Editing an antibody Fv against enterobactin/ferric enterobactin esterase

The target was enterobactin/ferric enterobactin esterase from Enterobacteriaceae.

Target sequence (its residues are named without a chain label): MTALKVGSESWWQSKHGPEWQRLNDEMFEVTFWWRDPQGSEEYSTIKRVWVYITGVTDHHQNSQPQSMQRIAGTNVWQWKTQLNANWRGSYCFIPTERDDIFSVPSPDRLELREGWRKLLPRR

Starting Fv (VH and VL, each numbered sequentially): VH: QVQLQQPGAELVKPGTSMKLSCKASGYTFTDEYMHWVKQRPGQGLEWIGMIYPAIGFPKYNENFKSKATLTVDKSSSTAYMQFSSLTSEDSAVYYCVRDALDETAGSRFIGYWGQGTTLTVSS VL: DIVLTQSPASLAVSLGQRATISCRASESVILSGVDRLHWYQQKPGQPPKLLIFRADVLESGIPVRFSGSGSRTDFTLTINPVEADDVATYYCHQNKRPPFTFGSGTKLEIK

This is the structural model for those sequences.
Amino acid sequence: MTALKVGSESWWQSKHGPEWQRLNDEMFEVTFWWRDPQGSEEYSTIKRVWVYITGVTDHHQNSQPQSMQRIAGTNVWQWKTQLNANWRGSYCFIPTERDDIFSVPSPDRLELREGWRKLLPRR
Amino acid sequence: QVQLQQPGAELVKPGTSMKLSCKASGYTFTDEYMHWVKQRPGQGLEWIGMIYPAIGFPKYNENFKSKATLTVDKSSSTAYMQFSSLTSEDSAVYYCVRDALDETAGSRFIGYWGQGTTLTVSS
Amino acid sequence: DIVLTQSPASLAVSLGQRATISCRASESVILSGVDRLHWYQQKPGQPPKLLIFRADVLESGIPVRFSGSGSRTDFTLTINPVEADDVATYYCHQNKRPPFTFGSGTKLEIK
Repeated sequence: MTALKVGSESWWQSKHGPEWQRLNDEMFEVTFWWRDPQGSEEYSTIKRVWVYITGVTDHHQNSQPQSMQRIAGTNVWQWKTQLNANWRGSYCFIPTERDDIFSVPSPDRLELREGWRKLLPRR
Repeated sequence: QVQLQQPGAELVKPGTSMKLSCKASGYTFTDEYMHWVKQRPGQGLEWIGMIYPAIGFPKYNENFKSKATLTVDKSSSTAYMQFSSLTSEDSAVYYCVRDALDETAGSRFIGYWGQGTTLTVSS
Repeated sequence: DIVLTQSPASLAVSLGQRATISCRASESVILSGVDRLHWYQQKPGQPPKLLIFRADVLESGIPVRFSGSGSRTDFTLTINPVEADDVATYYCHQNKRPPFTFGSGTKLEIK
């Protein structure tokens, strides 16, 4: 029995959306993943993966935006937050090749507002 | 253990096309990038390009874009490099090489070499 | 393209002495805080063999008489003491960004 290699095809096939780990009766730690289609940092031009999520982020974060972090040497971008057990909302991830705050897309763009709100998991 | 099997030698006539093979074993073929490297007698090593087997997406050294096509066959765990219209300048040893991962620093580098195919283009 | 300039092109060293091989990059090879510069040994009729990765980390199974140093643009491979088994050509290699490139090689001989 061998642990799945992080970012392998098998590892990604084992992922069925965000993973919820109960901390107590009221709270979960939720782990989000985004797959870099270009691979690890030696191959990929993706510099940031911006995070928007109901009740946690400000969708107009021009000065201090939140970004996922790459697991070094892999195609895996990761972000963790704590959510109440009764949380409801939407989230999206916006990859970019620019490493500055001016690359943060507006959440008001049509394709992001409609598509990403439907992707949030149920608990 | 990682093994990359290449034919030892190939003799071909100018103007033909040919496909060199690299059969991988000892790891999950779709998890790692495969590189190709050319070495002419008395000359150094030239990186030709790489391919990610999971999606069949190659990247090329610009000097080789018109000469070589990189493909994979996932069902046989085999990487291929096909030449367009061979000339005597293509006579060389060709290596397939798989990525290695330094987990401590989370960095990748070329690490697992095949034994190489000596290609001779002669009338 | 990142050019790697190796010196010397060839080197003759007595058994038991120190060999020093230089590699200079045309720009910094640091990516995400890590030097992407590696050293390979190649004997005739064999593929290259990894000696040192990330400038100064010795690959498993490689004798401690091999060592690497340097950062950003200036790198050194040191063999001390030189043994007969070290007769080979040595290459530096960068993979900071495509196209990945190699130095022109340094041939080590025993005098």

All structures and outcomes were computed predictions, and none was confirmed by experiment.

1. The first round applied VH L101Y+A105V+R108S to CDR-H3. The starting design had no reliable placement on the target, so the original residues had no assignable contacts. For this binder, the edits were predicted to hinder binding. The variant also lacked a settled position, leaving no contacts to explain the decline.

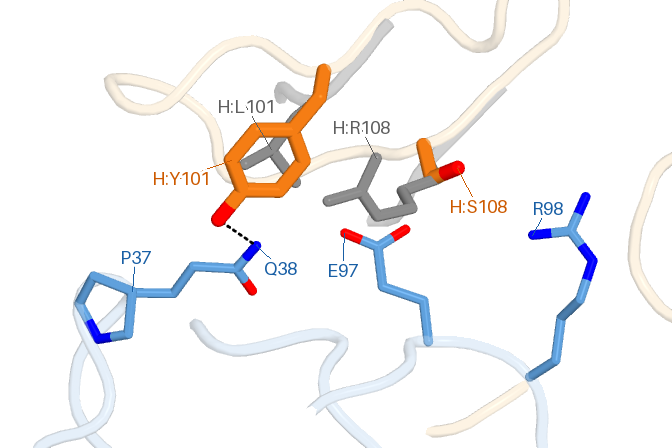
VH R108S and L101Y are shown near target Pro37, Gln38, Glu97 and Arg98, with old side chains gray, new ones orange and target residues blue. These views use one predicted model apiece and draw its polar contacts as dashes; only those that persist from model to model count as bonds in the text.

2. VH Y33L+Y52T+I55V+D99A reduced side-chain size in all three heavy-chain loops, again at positions with no known partners. The variant was a weaker predicted binder than the starting design, which remained the incumbent. Its placement was too uncertain to suggest a cause.

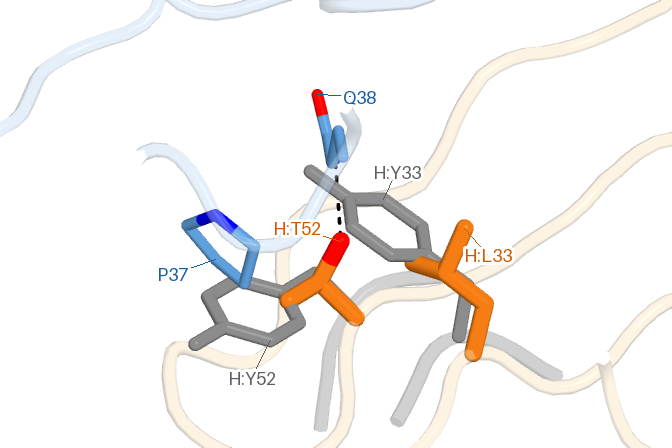
VH Y52T and Y33L are shown with target Pro37 and Gln38.

3. VH Y33H+G106A changed a CDR-H1 tyrosine and a CDR-H3 glycine, neither with defined contacts. The pair was expected to strengthen the complex and became the incumbent. A well-defined binding arrangement emerged: VH His33 lay against Tyr43, while VH Ala106 touched Ala72 and formed a backbone-to-backbone hydrogen bond with Gly73. Alanine may have steadied the loop, but the edits' contributions could not be separated.

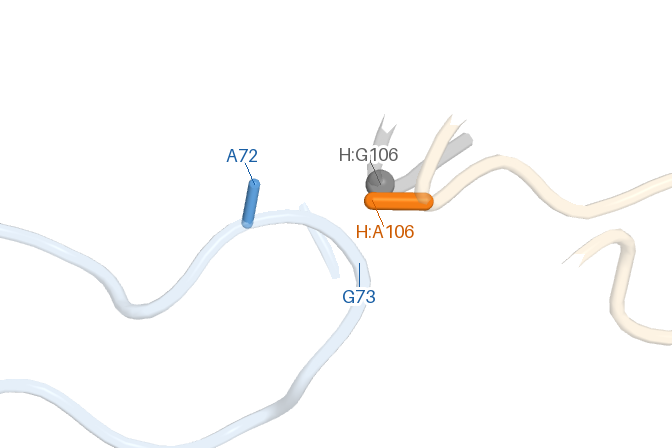
VH G106A is shown with target Ala72 and Gly73.

4. In VH T30V+H33Y+I55F+R108Y, the threonine had grazed Glu9, the histidine had met Tyr43 and the isoleucine Pro37. The arginine had hydrogen-bonded to Glu42 and Gly73 but sat near the like-charged Lys5. The predicted outcome was essentially unchanged affinity, and the incumbent stayed. VH Val30 rested on Glu9, VH Tyr33 added hydrogen bonds to the Gln38 and Ser40 backbone, and VH Phe55 reached Arg35. However, VH Tyr108 found no steady partner and the salt bridge from VH Glu32 to Lys5 disappeared, so gains and losses probably cancelled.

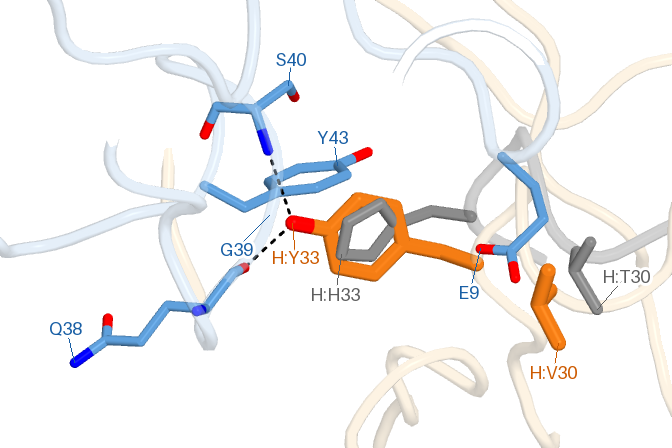
VH H33Y and T30V are shown with target Glu9, Gln38, Gly39, Ser40 and Tyr43.

5. VH T30S+D31H was combined with VL L31V+N95Q. The aspartate had touched Ser8 and bonded to the Glu9 backbone, and the leucine had covered Glu41 and Glu42; the threonine and asparagine had only brushed Glu9 and Glu42, respectively. In the modelled complex, the variant bound far less favorably than the incumbent. It had no dependable placement, plausibly because contacts in both CDR-H1 and CDR-L1 were disturbed together.

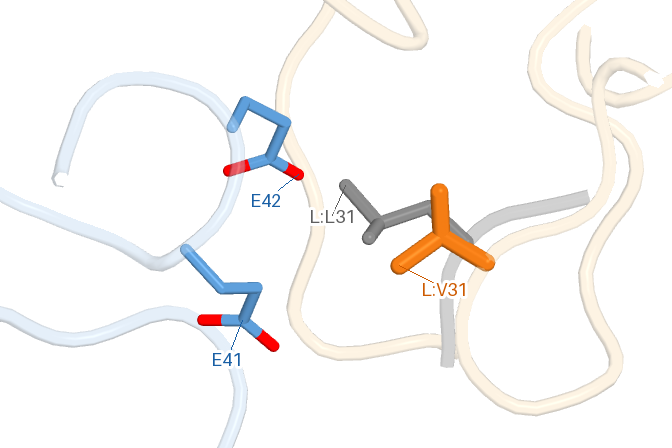
VL L31V is shown with target Glu41 and Glu42.

6. VH T30N+H33F+K59T replaced the threonine beside Glu9, the histidine on Tyr43 and a CDR-H2 lysine that hydrogen-bonded to Gln38 and the Tyr43 backbone. These edits were predicted to hinder binding severely. The binder's position became uncertain. Phenylalanine lacks the polar groups of histidine and tyrosine, and threonine lacks lysine's reach, so either could have contributed.

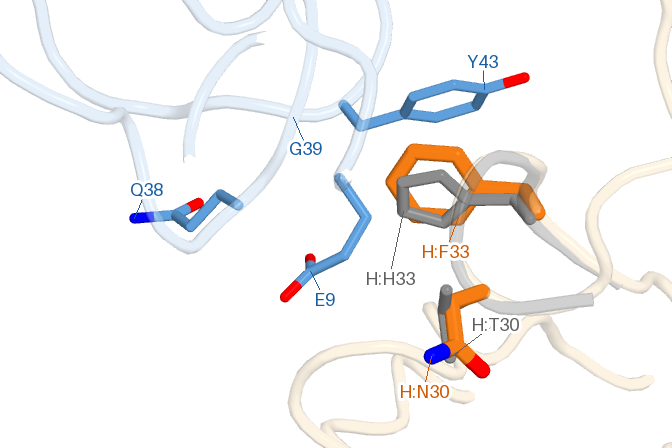
VH H33F and T30N are shown with target Glu9, Gln38, Gly39 and Tyr43.

7. VL R36K+K96R exchanged basic residues, the CDR-L1 arginine having formed a salt bridge with Glu42 and the CDR-L3 lysine having skimmed it. The variant was about equal to the incumbent in predicted binding and was not retained. VL Lys36 kept the bridge, suggesting that either positive side chain served. VL Arg96 approached the similarly charged Lys47 without evident net cost.

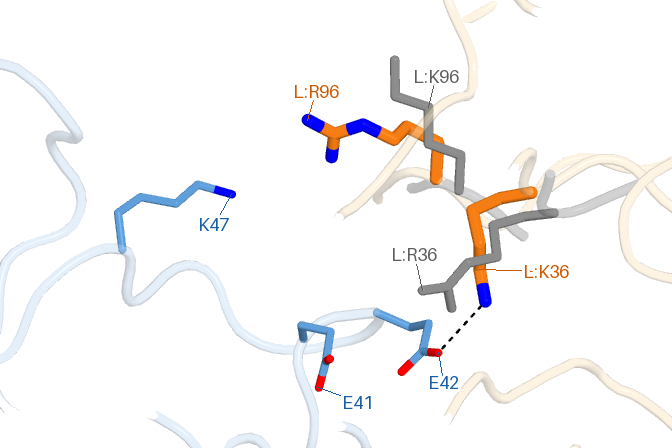
VL R36K and K96R are shown with target Glu41, Glu42 and Lys47.

8. VH E32D+H33Y+I55E+A106G altered residues that had engaged Lys5, Tyr43, Pro37 and Ala72, respectively. The set was expected to weaken the complex. VH Asp32 preserved the salt bridge, VH Glu55 added another to Arg35, and VH Tyr33 bonded to the Ser40 backbone. Yet VH Gly106 no longer touched Ala72, and hydrogen bonds from VH Asp31 to Glu9 and VH Lys59 to Gln38 vanished. The new contacts apparently did not repay these losses.

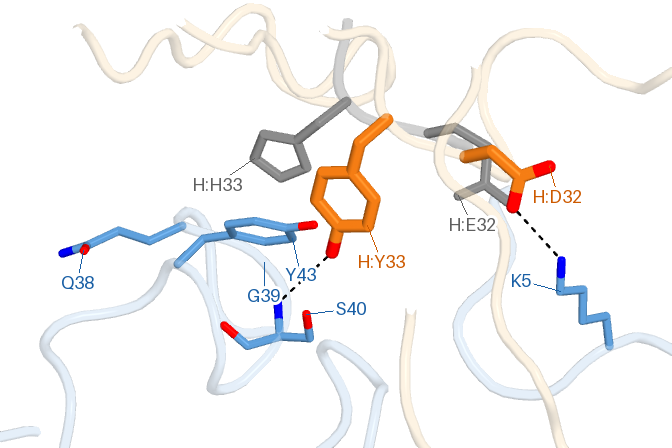
VH H33Y and E32D are shown with target Lys5, Gln38, Gly39, Ser40 and Tyr43.

9. VH A106E+S107G changed the alanine adjoining Ala72 and Gly73 and a serine in marginal contact with Glu42. The predicted outcome was a large loss of affinity. No reliable arrangement remained. A long, charged side chain may have fitted poorly against these small target residues, or glycine may have loosened CDR-H3.

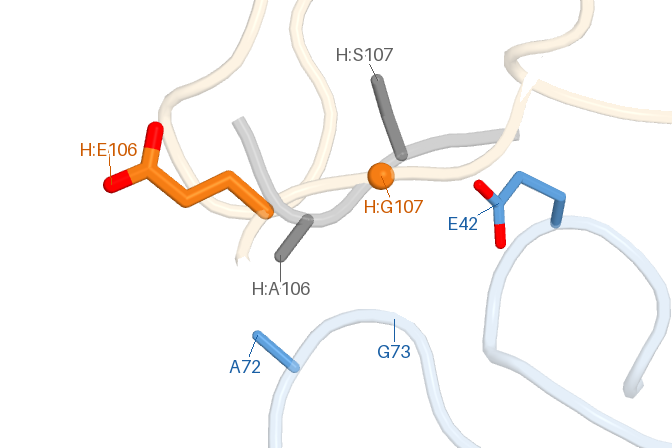
VH A106E and S107G are shown with target Glu42, Ala72 and Gly73.

10. VH E32Y+I55S+R108W replaced the glutamate paired with Lys5, the isoleucine on Pro37 and the arginine lying near Lys5. In the modelled complex, the variant bound far more favorably and became the incumbent. VH Trp108 hydrogen-bonded to Ser40, kept the backbone bond to Glu42 and lay across Glu42 and Tyr43. VH Ser55 bonded to the Pro37 backbone. VH Tyr32 had no steady partner, but VH Glu103 took over the Lys5 salt bridge. Broader packing and relief of charge repulsion probably helped, although no edit was tested alone.

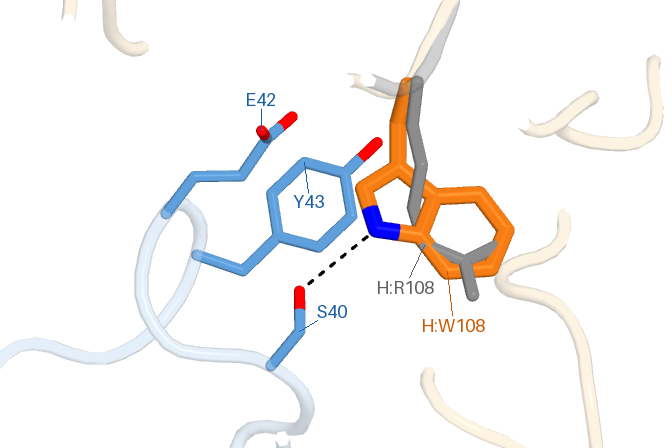
VH R108W is shown with target Ser40, Glu42 and Tyr43.

11. VH T30V+F57Y+P58T was combined with VL L37M. The threonine had by then hydrogen-bonded to Glu9 and the phenylalanine rested on Gln38, while the other two had no stable target contact. The edits were predicted to help binding and were carried forward. VH Val30 packed against Glu9, VH Tyr57 stayed on Gln38, and VH Thr58 and VL Met37 remained unengaged. Elsewhere, VH His35 gained packing and a hydrogen bond with Tyr43, VH Ala106 recovered contact with Ala72, and VH Lys59 lost its hydrogen bonds. The benefit may therefore have been indirect.

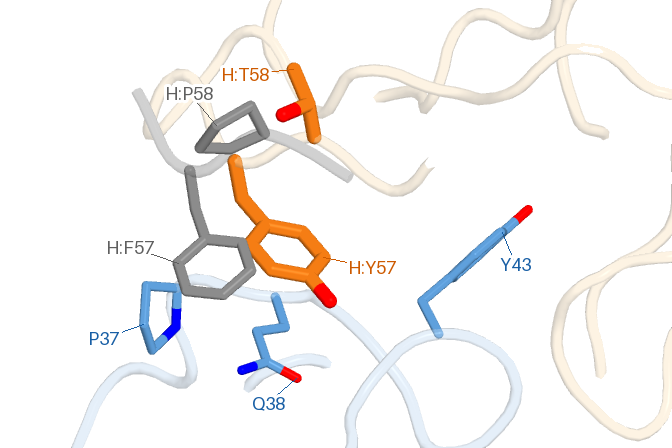
VH F57Y and P58T are shown with target Pro37, Gln38 and Tyr43.

12. In VH H33M+Y57F+W108Y, the histidine had touched Tyr43 and bonded to the Gln38 backbone, the tyrosine had lain on Gln38, and the tryptophan had spanned Ser40, Glu42, Tyr43 and Gly73. The variant was a much weaker predicted binder than the incumbent. VH Phe57 kept its contact, but VH Met33 lost the Gln38 bond. VH Tyr108 gave up Tyr43 and the bonds to Ser40 and Gly73. Both polar anchoring and ring coverage seemed to have suffered.

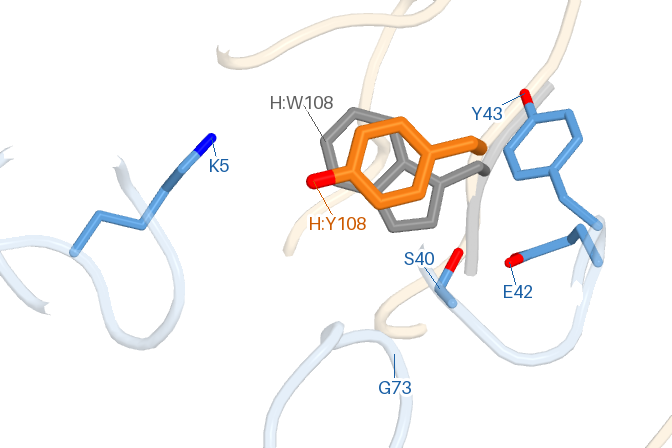
VH W108Y is shown with target Lys5, Ser40, Glu42, Tyr43 and Gly73.

13. VH D31E+L101I+W108F altered the aspartate at Ser8 and Glu9, the leucine on Lys5 and the same tryptophan. The combination was expected to weaken the complex greatly. VH Glu31 maintained its contacts, whereas VH Ile101 and VH Phe108 held none steadily. Phenylalanine is smaller than tryptophan and has no ring NH to donate, which suggested that aromatic character alone was insufficient.

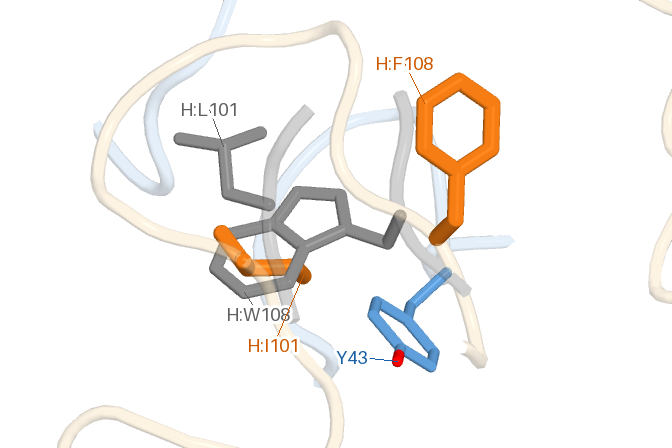
VH W108F and L101I are shown with target Tyr43.

14. VH H33W+D99M+S107H+W108Q replaced the serine near Glu42 and three residues contacting Tyr43, including a CDR-H3 aspartate hydrogen-bonded to it. The predicted outcome was a steep fall in affinity. The binder could no longer be placed reliably, perhaps because so much of the pocket around Tyr43 had changed at once.

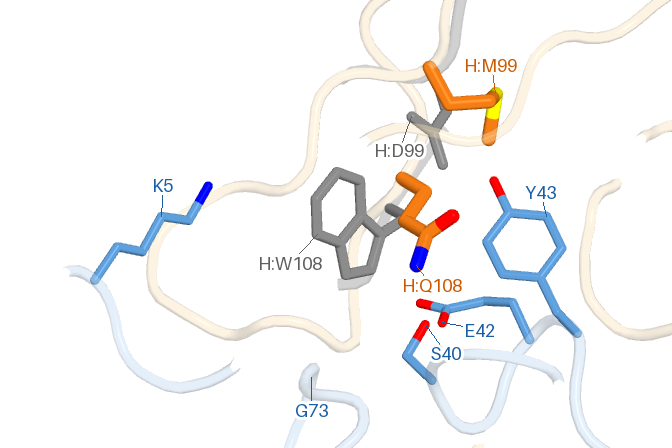
VH W108Q and D99M are shown with target Lys5, Ser40, Glu42, Tyr43 and Gly73.

15. VH H33P+D99N, together with VL L31P, changed the histidine and aspartate flanking Tyr43 and the leucine over Glu41 and Glu42. The modelled variant bound far less favorably than the incumbent. VH Pro33 still touched Tyr43 and VH Asn99 still bonded to it, but the Gln38 backbone bond and the VL leucine's contacts were gone. The binder shifted, and VH Tyr52 left Pro37 and Gln38. The prolines may have distorted their loops.

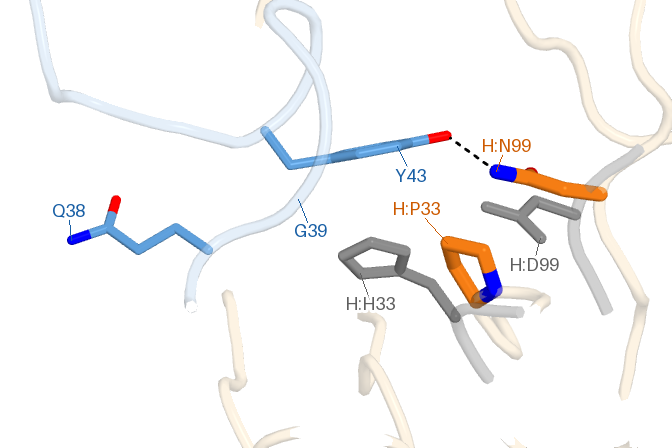
VH H33P and D99N are shown with target Gln38, Gly39 and Tyr43.

16. In VH Y52F+Y57F+D99S, the first tyrosine had covered Pro37 to Gly39 and bonded to Asn75, the second had touched Gln38, and the aspartate had bonded to Tyr43. The edits were predicted to be roughly neutral for binding, and the incumbent stood. Both phenylalanines stayed on Gln38, but the Asn75 bond disappeared. VH Ser99 only grazed Tyr43, and VH His35 lost its hydrogen bond there. These bonds appeared dispensable, and the result suggested that VH Y57F had not driven the decline in round 12.

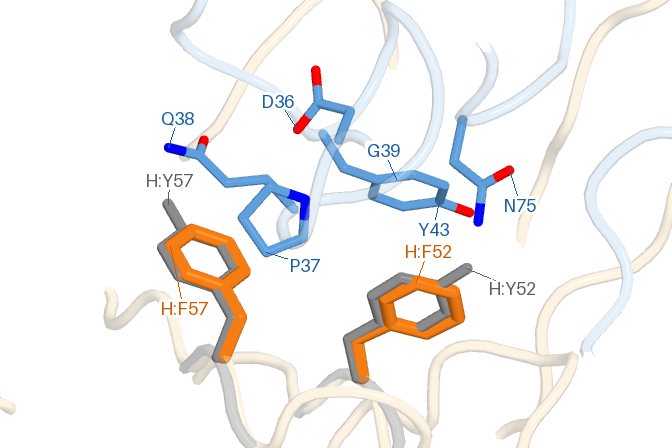
VH Y52F and Y57F are shown with target Asp36, Pro37, Gln38, Gly39, Tyr43 and Asn75.

17. VH D99S+S107T changed the aspartate bonded to Tyr43 and the serine brushing Glu42. The variant was about level with the incumbent in predicted binding and was not adopted. Both new residues made only faint contact, and the hydrogen bonds from VH positions 35 and 99 to Tyr43 were again lost. New contacts from VH Trp108 to Gly73 and VL Ser32 to Glu41 may have compensated.

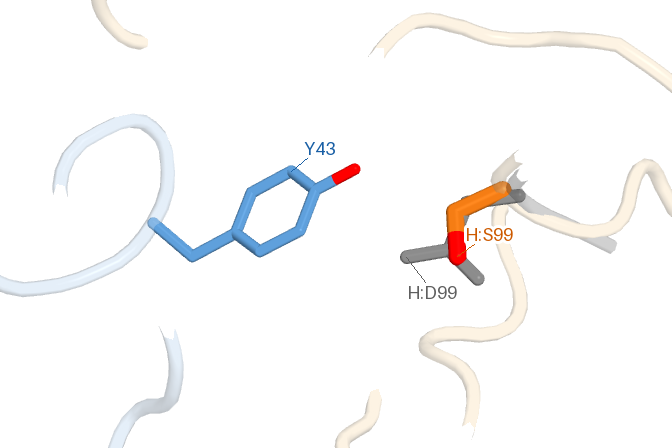
VH D99S is shown with target Tyr43.

The best design was that of round 11, which had a well-defined modelled interface and far stronger predicted binding than the start. It carried VH T30V+E32Y+Y33H+I55S+F57Y+P58T+G106A+R108W and VL L37M.

Final sequence: VH: QVQLQQPGAELVKPGTSMKLSCKASGYTFVDYHMHWVKQRPGQGLEWIGMIYPASGYTKYNENFKSKATLTVDKSSSTAYMQFSSLTSEDSAVYYCVRDALDETAASWFIGYWGQGTTLTVSS VL: DIVLTQSPASLAVSLGQRATISCRASESVILSGVDRMHWYQQKPGQPPKLLIFRADVLESGIPVRFSGSGSRTDFTLTINPVEADDVATYYCHQNKRPPFTFGSGTKLEIK

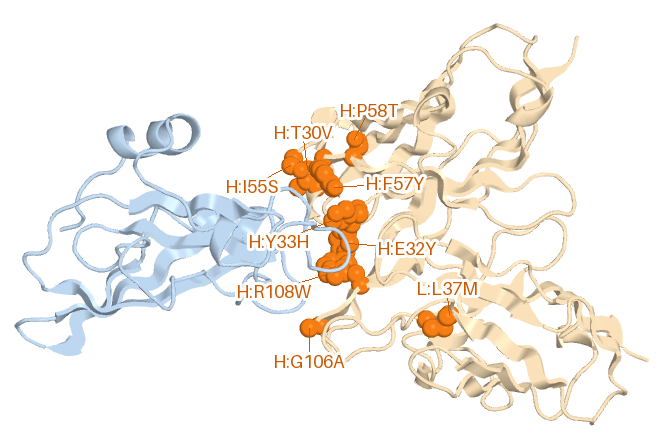
The final complex is shown with the target pale blue, the binder pale orange and side chains differing from the start as orange spheres.

The predictions favored a binder that gripped the target loop from Pro37 to Tyr43, surrounding Tyr43 with VH His33, His35, Met50, Asp99 and Trp108 and VL Phe100. The strongest apparent preferences were for tryptophan at VH 108, combining a broad ring with a hydrogen-bond donor, and for a compact polar ring at VH 33, although both were inferred from combined edits. Favored designs also placed aromatics at VH 52 and 57 against Gln38, serine at VH 55 by Pro37, and a small residue at VH 106 near Ala72. Glu42 was matched by a positive charge at VL 36 and leucine at VL 31, while VH Val30, Asp31 and Leu101 covered Glu9, Ser8 and Lys5.

The hydroxyls at VH 52 and 57 and the charge at VH 99 appeared optional. The predictions disfavored sets that replaced VH Trp108, put a nonpolar or bulky residue at VH 33, placed glutamate at VH 106, or shortened VL Leu31 to valine or proline.